Scientist: The target is a protein-tyrosine-phosphatase from Planococcaceae: MTMSRTTYEPLIDGKVYMGGIDAIEEAYEKENIDQFFDLRGSKDELPHDKSVDASLRDGNEVEDLRDAATRMKEALEEGKTIYFHCNTGRGRTGAMAAALLMELGEVETVEEAMERAKEARDVVSIRPNFEEALQTMYPKK

The starting nanobody, numbered sequentially along its chain, is: EVQLVESGGGLVQTGDSLRLSCAASGSKRIFPQVAWFRQAPGKQRELVARVAFLDKTTYADFAKVRFTISRDTAKQTVYLQMSSLRPEDTAVYYCAVDLSFELYWGQGTQVTVSS

Modelled complex:
């Protein structure tokens, strides 16, 4: 599982990427990333010139997911290619992928969104607090 | 900030076709989602069709066979091609776009289908 830090996958090929913190330089070179979003709950410094802080904090999951999704959607509206990550690209990264797919209209339900996130990156493992936040943001019906 | 102007509505006969257009101005951004809604007198506004970020389309059941939504991102224009129109399609048709988590609506264009 330490290997997940060094890998990344497209969520939306050519536009949206996700992965571990140690895959940033490879993604920057290969995919021409315009902006990185650092989802780690706390951090001393950002890992790249093009990084912005987009923390997903325990206990503030809904608001933080909404804020991050807003900023990512704005970047995409400007035609930017983006990359989001936590440390390993598994938990917070998976939750963010699911939220973004919902916001872009690519999926209809949280269950579908989480399934698509895991299909794109098989190490995704969304923690229960973030899954609960997603259900609050996108209730059935 | 974003202004939407619908056009192409009018009075037509049962069985006719119409093409509605919606021109967006005030932003050069890529709209993550675009849609057409309609509102008949005394009824709530209802979704007709929607286009998602990667151009996945979704249609209301009444529209699936007879209507086609499309967009031209370069021209900032959204279209609704309507075929085999029926009197129950009579409504004001509104385009809507999603930008920065706000929905922007046009003023609407009237479609009236006579027997």
């Amino acid at each position: 599982m330490t290997m997940s830090r060094t890998t990344y996958e497209p969520l939306i090929d050519g536009k949206v990427y996700m992965g571990g913190i140690d895959a940033i330089e490879e993604a920057y070179e290969k995919e021409n990333i315009d902006q990185f979003f650092d989802l780690r709950g706390s951090k001393d410094e950002l890992p790249h010139d093009k990084s912005v802080d987009a923390s997903l904090r325990d206990g503030n999951e809904v608001e933080d997911l909404r804020d991050a999704a807003t900023r990512m959607k704005e970047a995409l509206e400007e035609g930017k290619t983006i990359y989001f990550h936590c440390n390993t690209g598994r938990g917070r990264t998976g939750a963010m992928a699911a939220a973004l797919l919902m916001e872009l209209g690519e999926v209809e339900t949280v269950e579908e969104a989480m399934e698509r996130a895991k299909e794109a990156r098989d190490v995704v493992s969304i923690r229960p607090n973030f899954e609960e936040a997603l259900q609050t943001m996108y209730p059935k019906k | 900030e974003v202004q939407l102007v619908e056009s192409g509505g009018g009075l037509v006969q049962t069985g006719d076709s119409l093409r509605l257009s919606c021109a967006a101005s005030g932003s050069k951004r890529i709209f993550p989602q675009v849609a057409w809604f309609r509102q008949a007198p005394g009824k709530q506004r209802e979704l007709v069709a929607r286009v998602a970020f990667l151009d996945k389309t979704t249609y209301a059941d009444f529209a699936k066979v007879r209507f086609t939504i499309s967009r031209d991102t370069a021209k900032q224009t959204v279209y609704l091609q309507m075929s085999s129109l029926r009197p129950e399609d009579t409504a004001v048709y509104y385009c809507a776009v999603d930008l920065s988590f706000e929905l922007y609506w046009g003023q609407g264009t009237q479609v009236t289908v006579s027997s």

Colleague: Every structure and outcome here is computed, and none is measured.

Scientist: Estimate whether S100N improves, impairs or maintains binding.

Colleague: It likely maintains predicted binding. In CDR3, the binder's S100 hydrogen-bonds to target E77. Asparagine gives up that link and bonds to target T70, apparently an even trade. The starting sequence remains the working design.

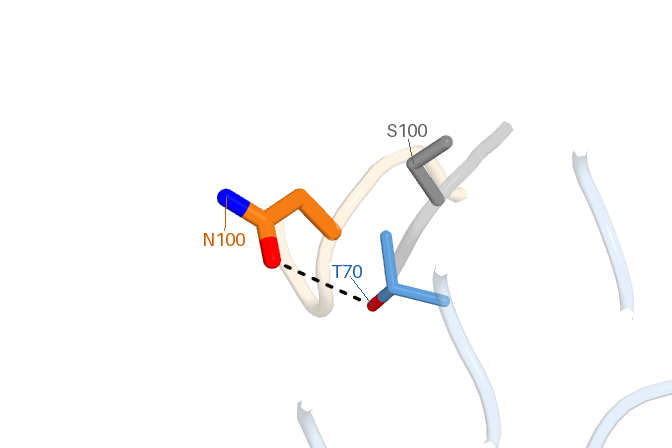
S100N near target T70, with the old binder laid onto the new pose; close-ups show old side chains gray, new ones orange and target residues blue. Dashes in these pictures mark polar contacts in a single prediction; the text goes by what most predictions agree on, which may be fewer bonds.

Scientist: What does F101L do to binding?

Colleague: Nothing notable; predicted binding holds steady. The binder's F101, also in CDR3, lies against target A69, T70, K73 and E103, while leucine reaches only T70. The ring's broader contact seems to add little. The working design keeps F101.

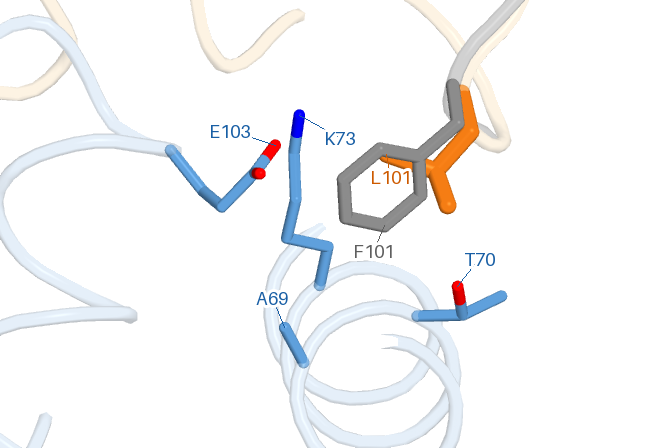
F101L with target A69, T70, K73 and E103.

Scientist: Is R29H+F53W likely to hurt the interaction?

Colleague: Yes, severely, according to the prediction. In CDR1, the binder's R29 forms salt bridges with target E77 and E78. In CDR2, F53 nestles against target K15, L76 and L104, its backbone bonding to L104 and E106. The candidate has no reliable pose and is dropped. Either mutation could be responsible.

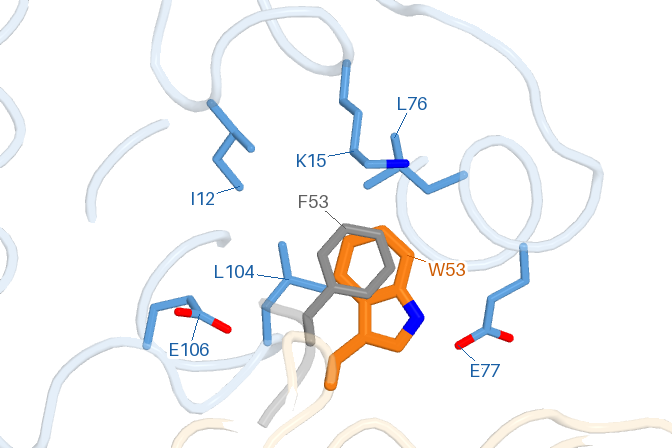
F53W with target I12, K15, L76, E77, L104 and E106.

Scientist: Is R29H alone predicted to strengthen or weaken binding?

Colleague: To weaken it greatly, again leaving no dependable pose. Histidine is shorter than arginine and mostly neutral, so it probably suits the target's acidic E77 and E78 poorly. R29 stays. Since this mutation is so damaging alone, the previous candidate says little about F53W.

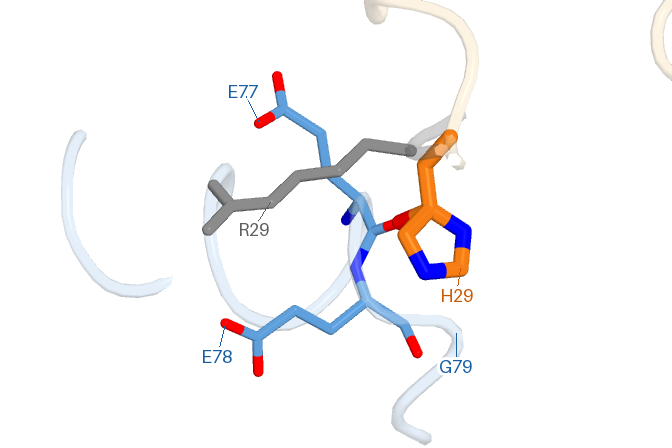
R29H with target E77, E78 and G79.

Scientist: What is your estimate for Q33M?

Colleague: It likely impairs predicted binding severely. The binder's Q33, in CDR1, hydrogen-bonds to the backbone of target E103 and rests on L104. Methionine is similar in size but cannot donate that bond, which may explain why the complex no longer settles convincingly. We keep Q33.

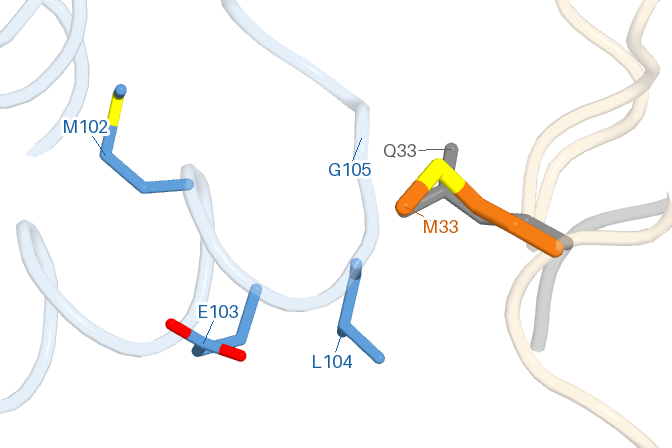
Q33M with target M102, E103, L104 and G105.

Scientist: What does R29F+L99I do?

Colleague: It sharply weakens predicted binding, and both mutations are discarded. The binder's R29 and CDR3 residue L99 both lean on target E77. Phenylalanine removes the charge, and isoleucine moves the branch closer to the backbone. No trustworthy pose emerges, and their effects cannot be separated.

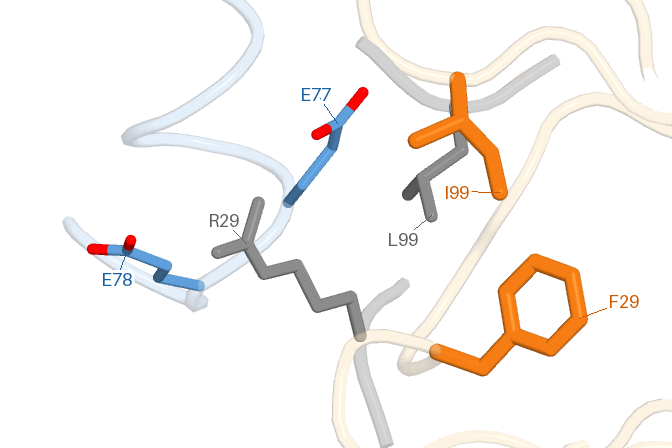
R29F+L99I laid onto the earlier design's pose, with target E77 and E78.

Scientist: Would I30T hurt the interaction?

Colleague: Yes, it is predicted to. The binder's I30, in CDR1, sits against target E77 and makes a backbone-to-backbone hydrogen bond with it. Threonine only grazes L76 and E77, and binder S100 loses its bonds to E77 too. Isoleucine's nonpolar bulk may hold the loops in place, and it stays.

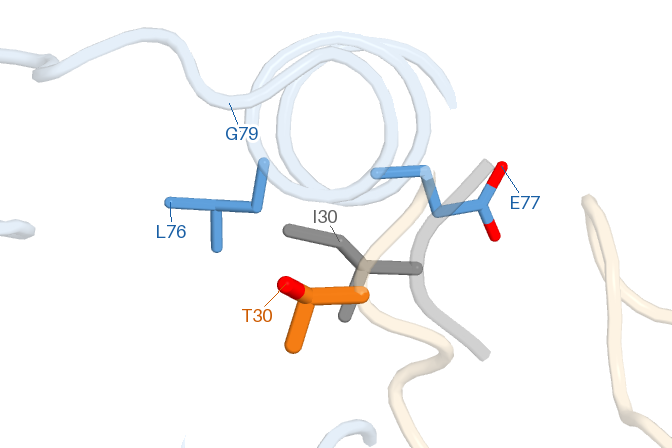
I30T with target L76, E77 and G79.

Scientist: Is F101S predicted to strengthen or weaken binding?

Colleague: To strengthen it greatly. Serine gives up the ring's contacts with target A69 and E103, still touches T70, and hydrogen-bonds to T70 and K73. Since leucine brought no gain, this polar stretch of the target seems to reward hydrogen bonding more than mere shrinkage. F101S enters the working design.

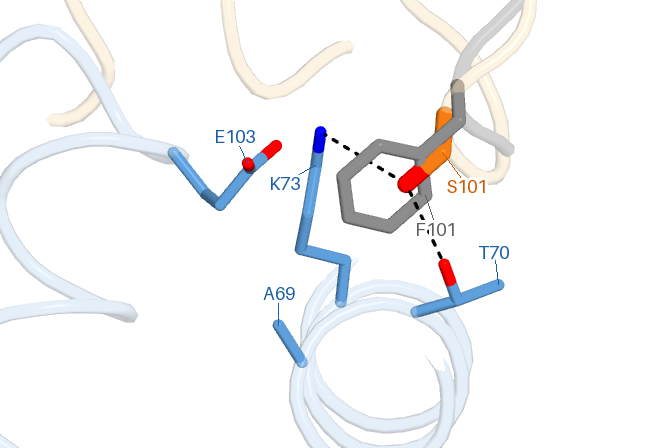
F101S with target A69, T70, K73 and E103.

Scientist: Estimate the effect of T58F.

Colleague: It likely improves predicted binding. The binder's T58, in CDR2, hardly reaches target E108, whereas phenylalanine lies against it. Binder R50 and K56 lose their salt bridges to E108, and K56 its bond to E106. However, R50 gains a bond to the target's G105 backbone, and binder A52 meets E106. The closer fit apparently outweighs the lost charge pairs, and T58F is carried forward.

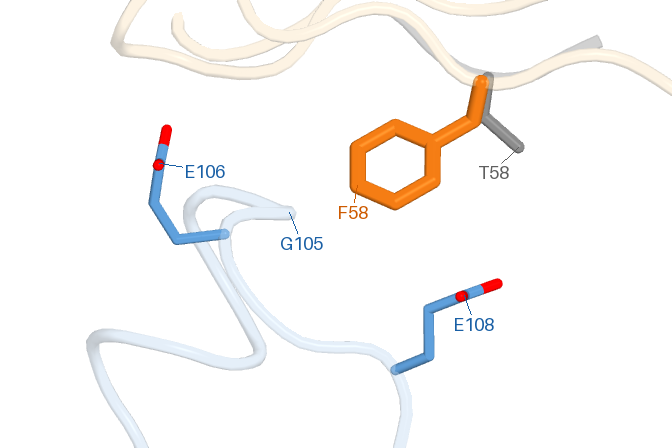
T58F with target G105, E106 and E108.

Scientist: What does L99I+S101L do to binding?

Colleague: It weakens predicted binding greatly, so neither is kept. The binder's I99 only brushes target E77, and S100 loses its side-chain bond there. L101 touches target T70 but cannot make serine's hydrogen bonds to T70 and K73. That fits a polar preference at 101, though either mutation may contribute.

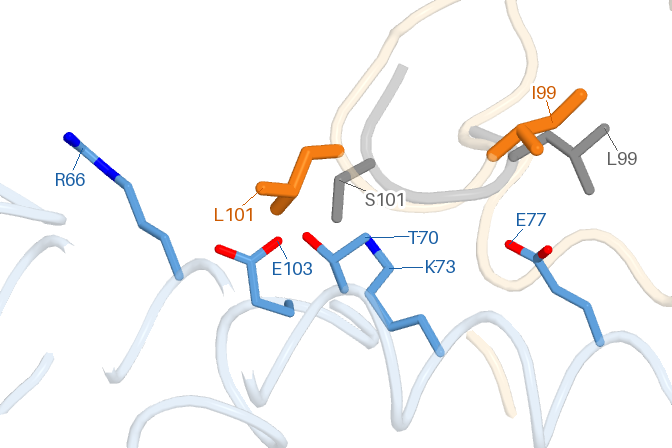
L99I+S101L with target R66, T70, K73, E77 and E103.

Scientist: Is S100G likely to hurt?

Colleague: Yes, predicted binding falls. Glycine keeps the backbone bond to target E77 but loses serine's side-chain bond and its contact with E74. Binder S101 also loses its close fit against target T70. Asparagine, tolerated earlier, found another partner, while glycine offers none and may loosen the loop. S100 stays.

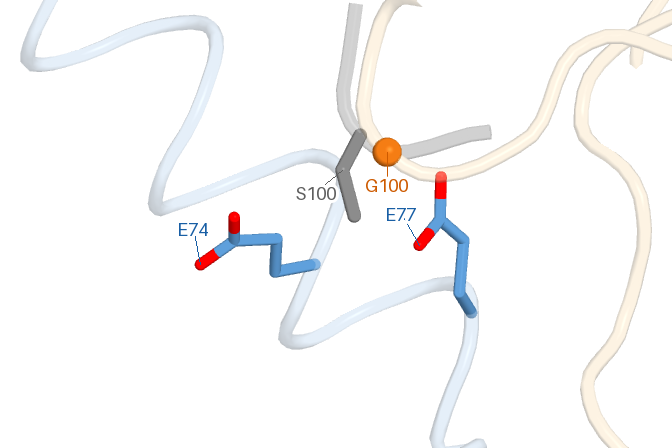
S100G with target E74 and E77.

Scientist: Is K56R predicted to strengthen or weaken binding?

Colleague: Neither; it stays about the same. The binder's K56, in CDR2, now has no lasting contact with the target. Arginine merely comes near the like-charged target R116, at no evident cost. The working design is unchanged.

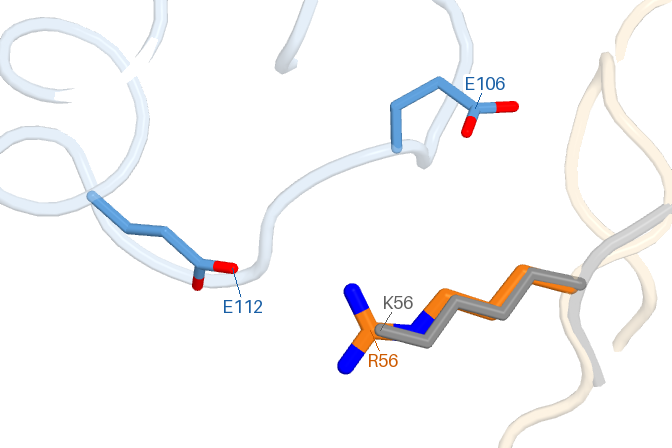
K56R with target E106 and E112.

Scientist: What is your estimate for R50V+L99Q?

Colleague: It likely impairs predicted binding severely. Valine cannot reproduce the bond from the binder's CDR2 residue R50 to the target's G105 backbone, and glutamine puts a polar group where L99 rests on target E77. The pose becomes too uncertain to interpret, and blame cannot be divided. Both are dropped.

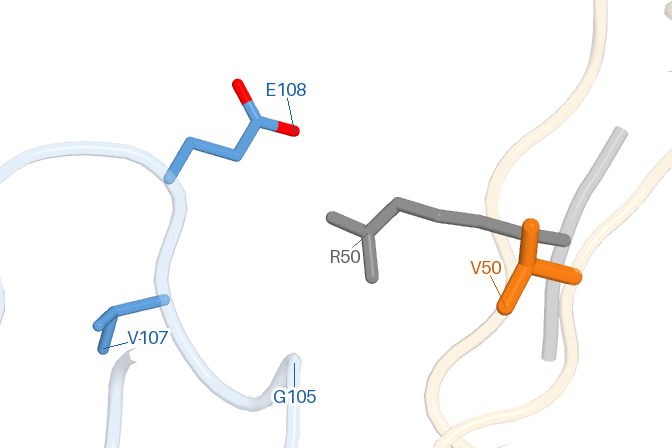
R50V with target G105, V107 and E108.

Scientist: What does P32L+L54S do?

Colleague: It strengthens predicted binding. In CDR1, the binder's L32 keeps proline's contacts with target K73 and E77 and also reaches L104. In CDR2, S54 gives up leucine's packing against target I12 and E106, but keeps the backbone bond to E106 and adds one from its hydroxyl. Binder R50 regains its salt bridge to E108, while D98 loses its own to K73 and S101 lets go of T70. Both mutations join the working design, though neither can be credited alone.

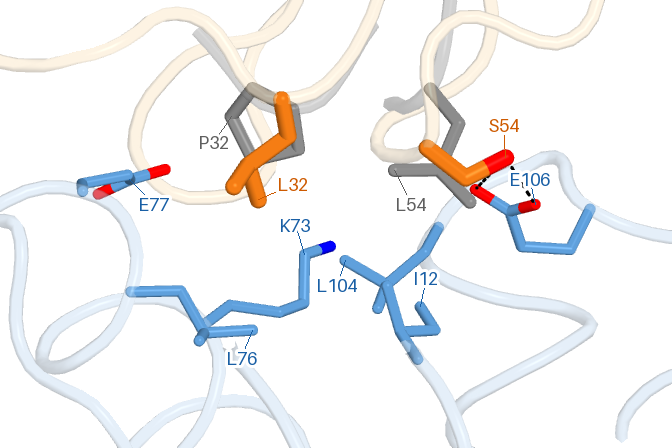
P32L+L54S with target I12, K73, L76, E77, L104 and E106.

Scientist: Would S101R hurt the interaction?

Colleague: No, predicted binding stays about the same. The binder's serine bonds to target K73. Arginine instead bonds to target T70 and the R66 backbone and pairs with E103, and binder D98 regains its salt bridge. But arginine also brings positive charge near K73, which may cancel those gains. We keep S101.

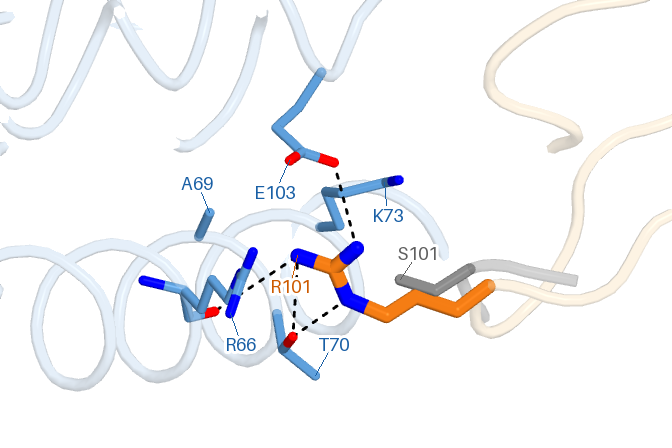
S101R with target R66, A69, T70, K73 and E103.

Scientist: Is R29K predicted to strengthen or weaken binding?

Colleague: Neither, so R29 stays. Lysine still lies against target E77, although the salt bridges to E77 and E78 disappear, as does binder S100's side-chain bond. Set beside histidine, this suggests that a flexible, positive side chain matters more than those exact bridges.

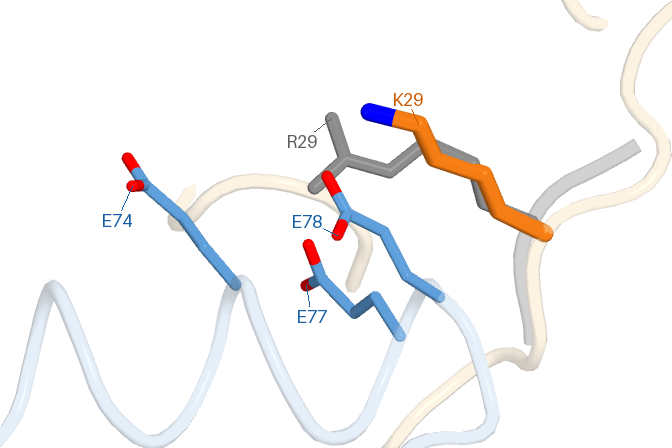
R29K with target E74, E77 and E78.

Scientist: Which design comes out best overall?

Colleague: The one carrying P32L+L54S+T58F+F101S. It has a confidently modelled interface and is predicted to bind far better than the start: EVQLVESGGGLVQTGDSLRLSCAASGSKRIFLQVAWFRQAPGKQRELVARVAFSDKTFYADFAKVRFTISRDTAKQTVYLQMSSLRPEDTAVYYCAVDLSSELYWGQGTQVTVSS

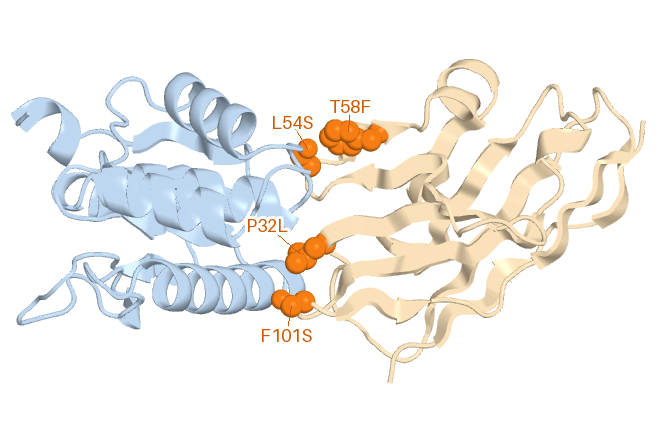
The whole final complex, with the target pale blue, the binder pale orange and side chains that differ from the start as orange spheres.

Scientist: What does this target want from a binder?

Colleague: The predictions favor holding both the target's helix around K73 to E78 and its stretch from E103 to E108. At the helix, they favor arginine or lysine at binder position 29, isoleucine at 30, and a hydrogen-bonding side chain at 100 and 101. Leucine at 99 is worth keeping, though its replacements appear only alongside other mutations.

Along the other stretch, they favor Q33 for its bond to the target backbone and an aromatic ring at 58 against E108. L32 and S54 are favored as a pair. R50 and F53 also carry the interface, but neither is changed alone, while position 56 accepts lysine or arginine.

They argue against histidine at 29, threonine at 30, methionine at 33, glycine at 100 and a nonpolar side chain at 101. Extra salt bridges alone do not guarantee better predicted binding.